# Nanobody variants against a class I adenylate-forming enzyme family protein

Target, a class I adenylate-forming enzyme family protein from Pseudomonadota: MDANGLLHLRDRTSDMIISGGYNVYPREVEDALITHPAVLEVAVVGLPDDKWVEAVTAVVVLRAGQAATDVELIAHVAAGIASYKKPHRIVFAEAIPKTAVGKLDRKRLKAQLLV

Starting nanobody, numbered sequentially along the chain: DVQLVESGGGLVQAGGSLRVSCAASGRTFSVNLMGWFRQAPGKEREFVAAIRKLNDKTYYADSVKGRFTISRDSAKNTVYLQMNSLKPEDTAVYYCAASTDLDIRLYGRPSKYSYWGQGTQVTVSS

Co-folded model of the target and the binder:
């Protein structure tokens, strides 16, 4: 396994958010949010927080002409998975940064949010 | 779309204080950065202050640091600029501006902001 290296890449642990003593995986929260009819794109990151150590933060792009409140989207996740996995806040955006190959770029997104 | 309305401008003596307000309406949930710019006659519009919605982090032009304070009231979708120790050089039309961009690195550039108010006059007399 160590010779193969790829199975020990930190893709799972580098994505994981530790919030209030719980492990929260961005993809699980993203998958819950994308089922909301107003949501076009979503990316979930952990940001430093005094209360939670990391706050689960969902960056959401809404479909054109659609509306949803942060309260509505947070409740949508809480109803669909576990309450401790719900975002602590929603940040609405017109676009989420992408890598050169068109994938969501959480590293760049997190860096933009920390400025 | 976002509409911005400034208020609170007026005439004040040097050394005095004034607070201007900017009320936002419309699709305000998409606003990530709000700022104040000012323009004196014959000069280009210059950055004064900005506040980030996400964390209330604030940014100031060097010429106003220590004298001006930007703040916001999320419940009212309103941003304030408290201007203390005013000088005649602070005389300008003060414009509220808003950006929906997540990338706030260029917060001091007017081109960063897609939405603008009509401005409020601040006049500081000697």
């Amino acid at each position: 396994m160590d010779a193969n290296g790829l199975l020990h890449l930190r893709d799972r642990t580098s994505d994981m958010i530790i919030s209030g003593g719980y492990n929260v995986y961005p993809r699980e929260v993203e998958d819950a949010l994308i089922t909301h009819p107003a949501v076009l794109e979503v990316a979930v990151v952990g940001l430093p927080d005094d209360k939670w150590v990391e706050a689960v933060t969902a960056v959401v792009v809404l479909r054109a002409g659609q509306a949803a409140t942060d309260v509505e989207l947070i409740a949508h996740v809480a109803a669909g998975i576990a309450s401790y996995k719900k975002p602590h806040r929603i940040v609405f955006a017109e676009a989420i940064p992408k890598t050169a190959v068109g994938k969501l770029d959480r590293k760049r997104l997190k860096a933009q949010l920390l400025v | 779309d976002v509409q911005l309305v400034e208020s609170g401008g007026g005439l004040v003596q040097a050394g005095g204080s004034l607070r201007v307000s900017c009320a936002a309406s419309g699709r305000t949930f998409s606003v990530n950065l709000m700022g104040w710019f000012r323009q004196a006659p014959g000069k280009e519009r210059e950055f004064v202050a900005a506040i980030r919605k996400l964390n209330d982090k604030t940014y100031y032009a060097d010429s106003v640091k220590g004298r001006f304070t930007i703040s916001r009231d999320s419940a009212k979708n309103t941003v304030y600029l408290q201007m203390n120790s005013l000088k005649p050089e602070d005389t300008a039309v003060y414009y509220c501006a808003a950006s929906t961009d997540l990338d706030i690195r260029l917060y001091g550039r007017p081109s960063k902001y897609s939405y603008w108010g009509q401005g409020t006059q601040v006049t500081v007399s000697s």

Every structure and every change in binding described here is computed rather than measured.

## CDR1 and CDR3 around the target's F92 and A93

Here is the call for F29S: predicted binding is flat. In the starting design, the CDR1 residue F29 rests against the target's L62 and F92, both on strands. Serine keeps the contact with F92 but no longer reaches L62. Trading a large aromatic ring for a small polar group costs nothing evident, which suggests that the L62 contact contributes little. The starting design remains the running best.

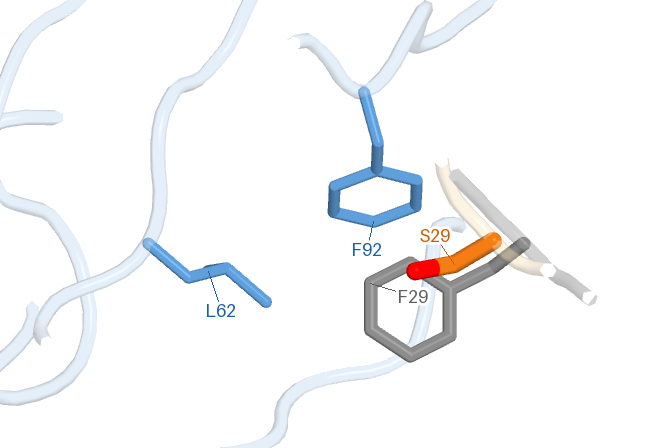
F29S beside the target's L62 and F92, with the old side chain in gray, the new one in orange and target residues in blue. Dashes in these pictures mark polar contacts in a single prediction; some don't hold up in repeat predictions, and the text doesn't count them.

Relative to the running best, S114A seems to leave predicted complex formation with the target unaffected. The binder's S114 lies in CDR3, and neither serine nor alanine makes a lasting contact with the target from there. The edit removes only a hydroxyl, which the interface apparently does not need. It is not kept.

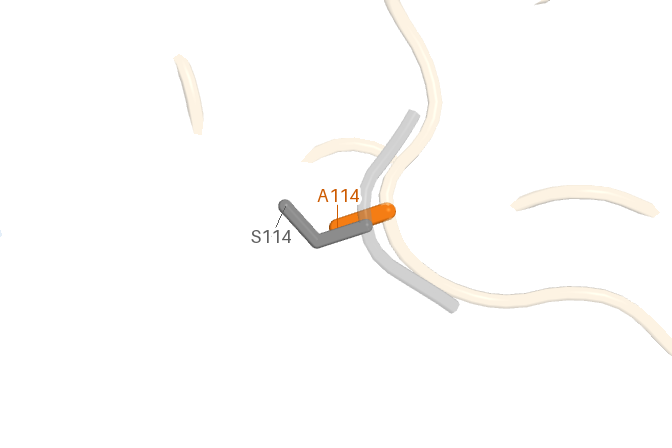
S114A in the binder, with no target residue near enough to be drawn.

Predicted affinity for L102P shows a large decline from the running best. The CDR3 residue L102 lies against the target's loop residue A93. With proline, the nanobody has no reliably modelled placement on the target, so there are no new contacts to interpret. Proline shortens the side chain, removes the backbone NH and restricts the loop's shape. Losing leucine's nonpolar fit or distorting CDR3 could each account for the result, and L102 stays.

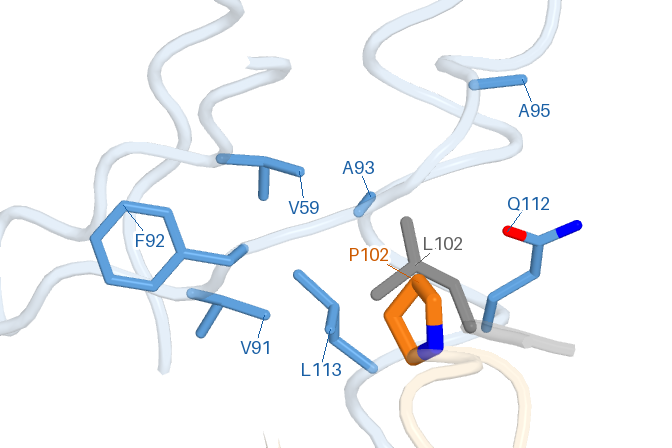
L102P with the target's V59, V91, F92, A93, A95, Q112 and L113.

For S30L, the call is that predicted binding is up. The CDR1 serine only grazes the target's F92 and E94, whereas leucine settles against F92, A93 and E94, where a strand runs into a loop. A longer nonpolar side chain can cover the F92 ring, the A93 methyl and the carbon portion of E94, and this fuller packing probably explains the gain. The S30L variant becomes the running best.

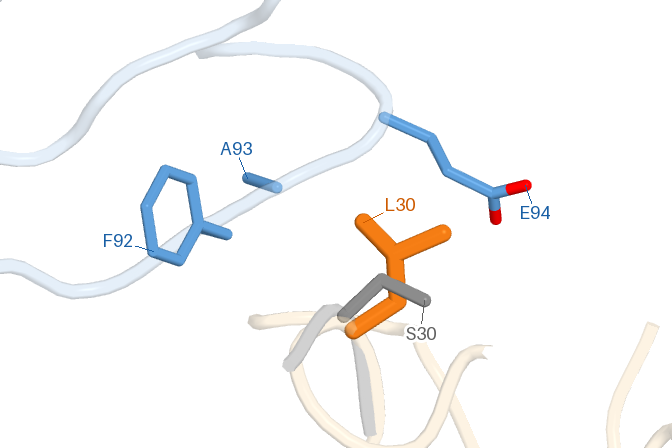
S30L with the target's F92, A93 and E94.

## The target's strands and C-terminal helix

Compared with the running best, D103Q is predicted neither to favor nor to disfavor complex formation. In CDR3, both aspartate and glutamine lean on Q112 in the target's helix. Elsewhere, the binder's L102 picks up contact with the target's L113, while the binder's Y59 loses its hydrogen bond to the backbone of the target's V115. These shifts may offset each other, or both may be minor. The negative charge at position 103 appears dispensable, but the edit is not carried forward.

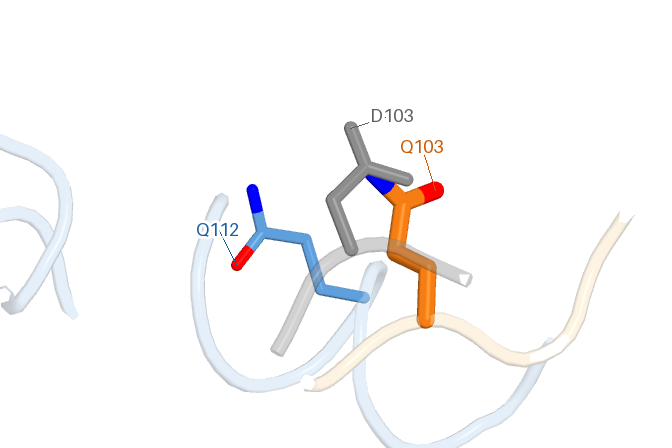
D103Q with the target's Q112.

The affinity prediction for L54F is an improvement over the running best. From CDR2, L54 sits against the target's L47, R89 and L113, and makes a backbone hydrogen bond to R89. Phenylalanine gives up that bond but keeps the packing and extends it to the target's V91.

This patch brings together nonpolar side chains from the strands and the helix, along with the long carbon stem of an arginine. A broad aromatic ring likely fills it more completely than leucine does. The running best now carries S30L and L54F.

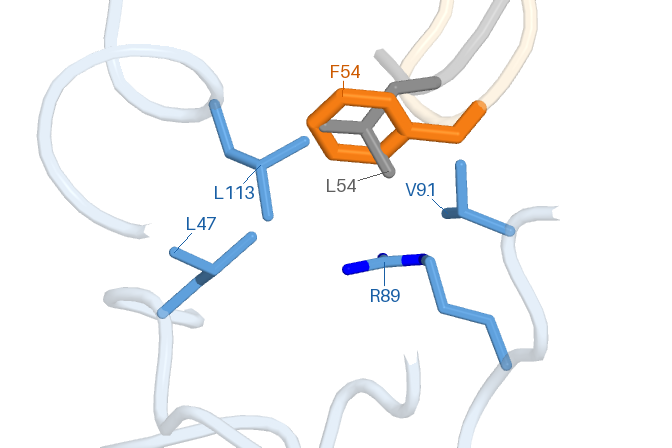
L54F with the target's L47, R89, V91 and L113.

Here is the call for I104Y: predicted binding is sharply down. The CDR3 residue I104 packs against V115, the last residue of the target chain shown. Tyrosine keeps that contact and also reaches the target's L113, but the binder's R52 rearranges. It loses its hydrogen bond to the Q112 backbone and its packing against L113, and gains a bond to the V115 backbone.

A plausible reading is that position 104 needs isoleucine's particular shape for R52 to sit well against the end of the helix. The added tyrosine contact does not compensate, and I104 stays.

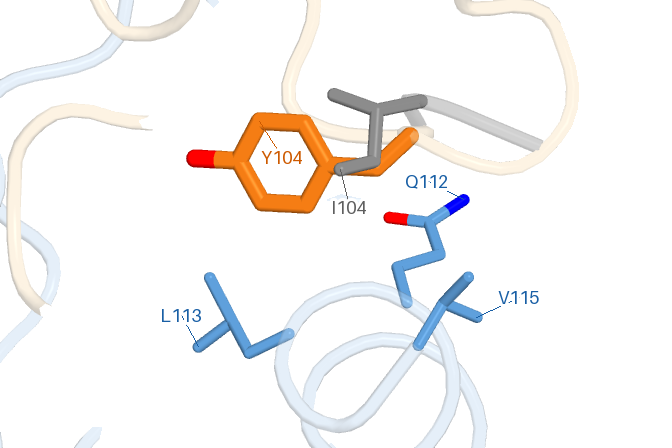
I104Y with the target's Q112, L113 and V115.

Relative to the running best, F54A is predicted to strongly disfavor complex formation. Alanine loses the ring's packing against the target's L47, R89, V91 and L113, leaving only a backbone hydrogen bond to R89. In CDR3, the binder's T100 also loses its hydrogen bond to the target's E94.

Both leucine and alanine make the backbone bond to R89, and both fare worse than phenylalanine, which lacks it. Filling the patch therefore seems to matter more than forming that bond. F54 is retained.

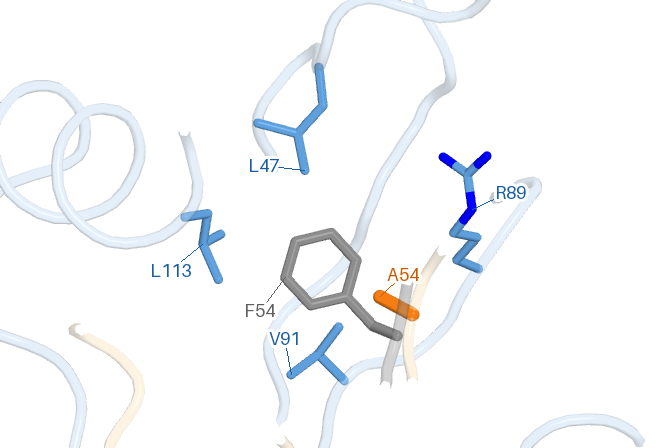
F54A with the target's L47, R89, V91 and L113.

Computed affinity for L102Q falls far below that of the running best. Glutamine keeps leucine's contact with the target's A93, adds packing against L113, and forms hydrogen bonds to Q112 and the A95 backbone. CDR1 changes too. The binder's R27 and N32 bond to the backbones of the target's Q66 and F92, respectively, and F29 meets the target's A67. Meanwhile, the binder's L30 comes away from A93 and E94.

The added contacts alone would not suggest such a loss. Burying a polar amide means stripping it of water, which new hydrogen bonds may not repay, and the disturbed L30 packing may add to the cost. Together with the proline result, this points to a preference for a sizeable nonpolar side chain, and L102 stays.

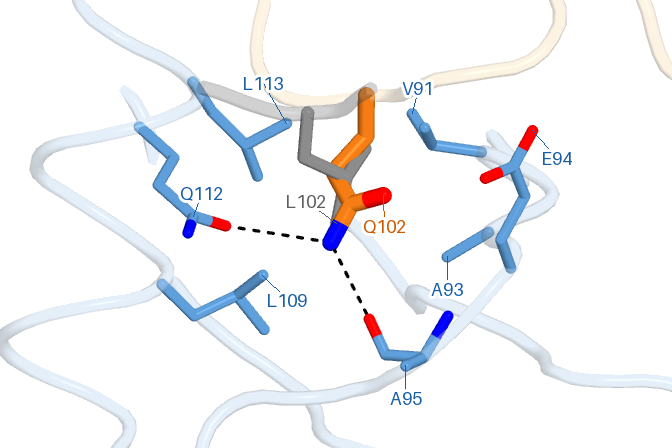
L102Q with the target's V91, A93, E94, A95, L109, Q112 and L113.

## CDR3 beside the target's V115

The call for R105I is that predicted binding is flat. The CDR3 arginine only brushes the target's V115, while isoleucine packs against it. Pairing nonpolar side chains is chemically reasonable, but a contact with a chain end may be too exposed or mobile to add much. The running best keeps R105.

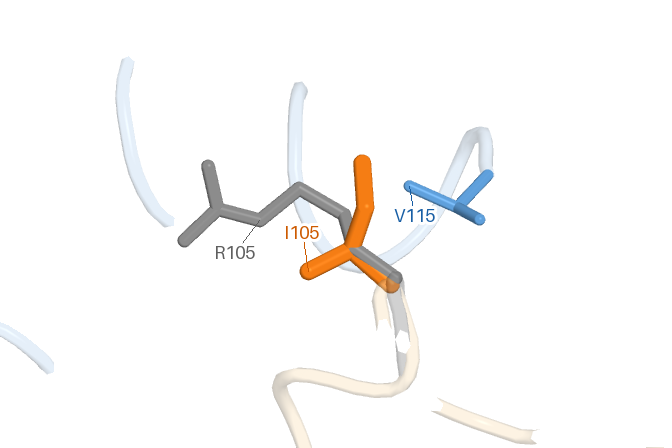
R105I with the target's V115.

Against the running best, I104L appears to make modelled complex formation much less favorable. Leucine loses isoleucine's packing against the target's V115, and a hydrogen bond forms between its backbone and that of the target's Q112. The binder's L102 gains contact with the target's V59. As with tyrosine at this position, the binder's R52 loses its bond to the Q112 backbone and its packing against L113.

Leucine has the same atoms as isoleucine but branches one carbon farther from the backbone. Since both replacements unsettle R52, shape seems to count here beyond size or hydrophobicity. I104 is retained.

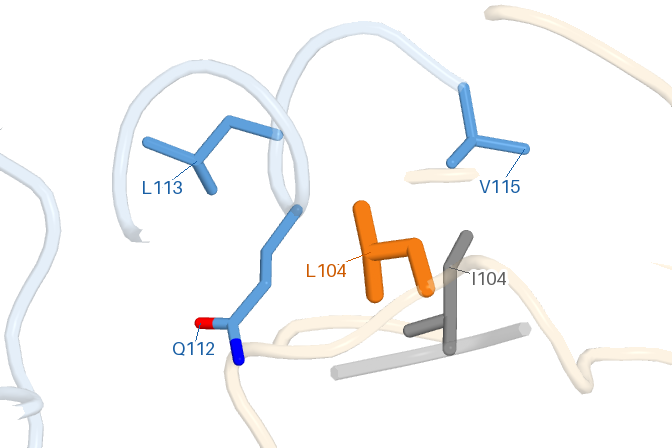
I104L with the target's Q112, L113 and V115.

## The CDR1 and CDR2 loops

For L33A, predicted affinity shows a steep decline from the running best. Neither leucine nor alanine at this CDR1 position makes a persistent target contact. Nearby, the binder's L30 loses its packing against the target's F92, while N32 gains a hydrogen bond to the F92 backbone.

These small changes do not readily explain so large a drop. L33 may support the binding loops from within the nanobody, so that shortening it lets them shift. The edit is discarded.

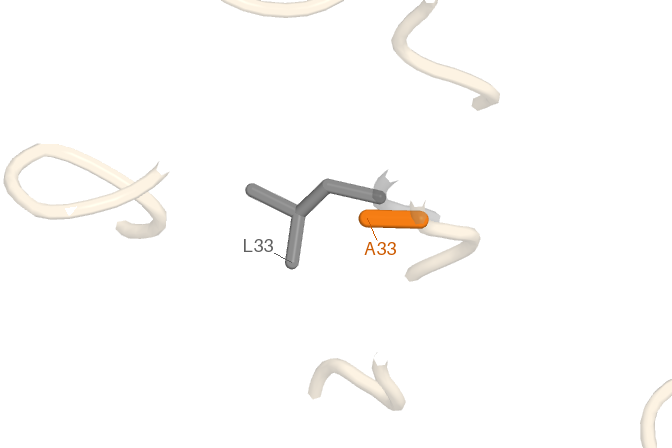
L33A in the binder, with no target residue near enough to be drawn.

Here is the call for Y59W: predicted binding is about level. The binder's Y59, in CDR2, forms a hydrogen bond to the backbone of the target's V115. Tryptophan lacks tyrosine's hydroxyl and makes only a glancing contact there. The binder's R52 gains a bond to the V115 backbone while losing its packing against L113.

D103Q also loses the Y59 bond without evident cost, so that bond looks dispensable. The running best keeps tyrosine.

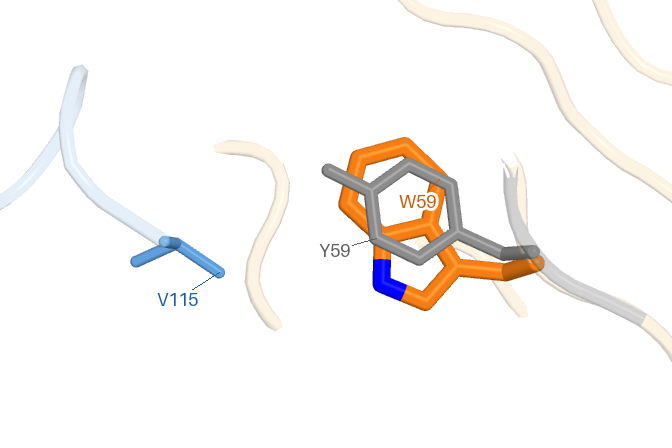
Y59W with the target's V115.

Relative to the running best, R52Y is expected to heavily disfavor complex formation. The CDR2 arginine forms hydrogen bonds to the backbones of the target's Q112 and L113 and lies against L113. Tyrosine retains only the bond to the L113 backbone. The binder's F54 also loses contact with L113, while L102 gains contact with the target's V59.

The C-terminal end of a helix exposes backbone carbonyls and favors nearby positive charge. Arginine's flexible, charged side chain can donate hydrogen bonds to neighboring carbonyls together, which a tyrosine hydroxyl probably cannot match. R52 stays.

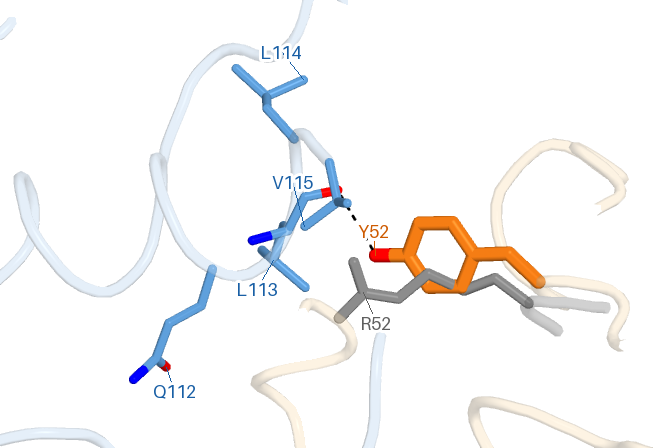
R52Y with the target's Q112, L113, L114 and V115.

The affinity prediction for R52F is a large decline from the running best. Phenylalanine has no side-chain donor, so arginine's hydrogen bonds disappear and only a faint contact with the target's L113 remains. The binder's F54 again loses L113, and T100 loses its bond to the target's E94. In CDR3, L102 meets the target's V59, and I104 forms a backbone-to-backbone bond with the target's Q112.

Both aromatic replacements fare poorly, with or without a hydroxyl. This supports the inference that the helix end favors arginine's charge and bonding geometry, and R52 is retained.

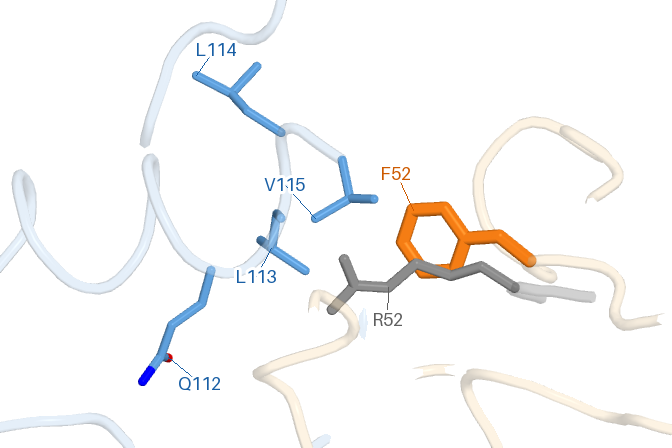
R52F with the target's Q112, L113, L114 and V115.

For F29M, the call is that predicted binding is flat. Methionine reproduces phenylalanine's packing against the target's L62 and F92 with a flexible, nonaromatic side chain. Serine was also tolerated at this CDR1 position, so it appears to place little demand on size or chemistry. The edit is not kept.

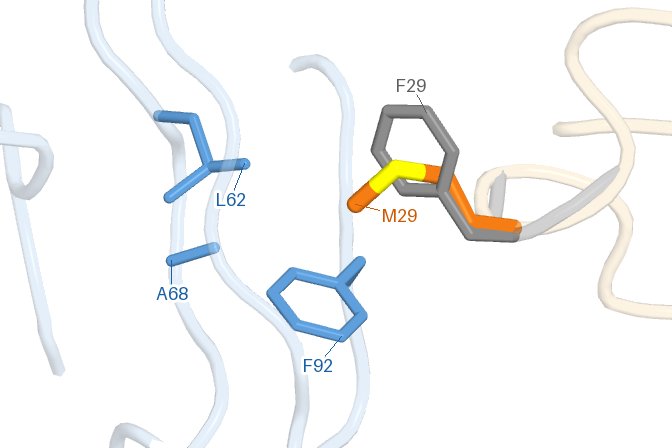
F29M with the target's L62, A68 and F92.

## The complex as a whole

The overall best design carries S30L and L54F. Its predicted binding is far better than that of the starting nanobody, and its interface is modelled with confidence.

Final nanobody: DVQLVESGGGLVQAGGSLRVSCAASGRTFLVNLMGWFRQAPGKEREFVAAIRKFNDKTYYADSVKGRFTISRDSAKNTVYLQMNSLKPEDTAVYYCAASTDLDIRLYGRPSKYSYWGQGTQVTVSS

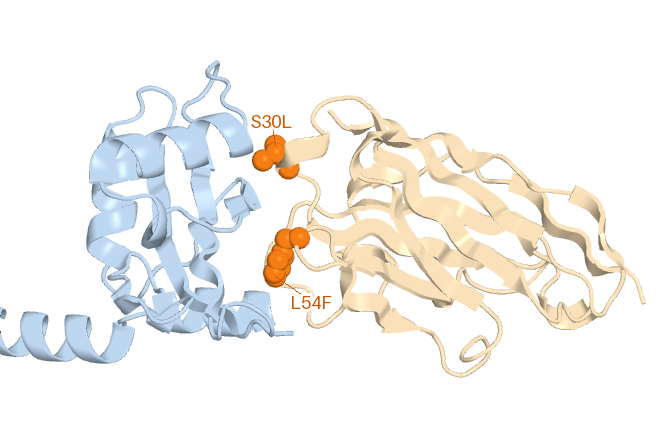
The final complex, with the target in pale blue, the binder in pale orange and the side chains that differ from the start as orange spheres.

The predictions favor a binder that combines nonpolar packing with hydrogen bonds to the end of the target's helix. At binder position 54, they favor a broad ring such as phenylalanine over the target's L47, R89, V91 and L113. At position 30, they favor leucine against the target's F92, A93 and E94. Position 52 does best with arginine, bonding to the backbones of the target's Q112 and L113. In CDR3, the preferred residues are leucine at 102, beside the target's A93, and isoleucine at 104, beside V115. The binder's L33 is also worth preserving, although it makes no lasting target contact.

Binder positions 29, 59, 103, 105 and 114 tolerate the replacements tried, with no predicted gain. The edits to avoid, by these predictions, are alanine at 33 or 54, an aromatic ring at 52, proline or glutamine at 102, and leucine or tyrosine at 104. Extra contacts alone are a poor guide, since the variants that add them while displacing L30 or breaking the bond from R52 to the target's Q112 are predicted to bind much worse.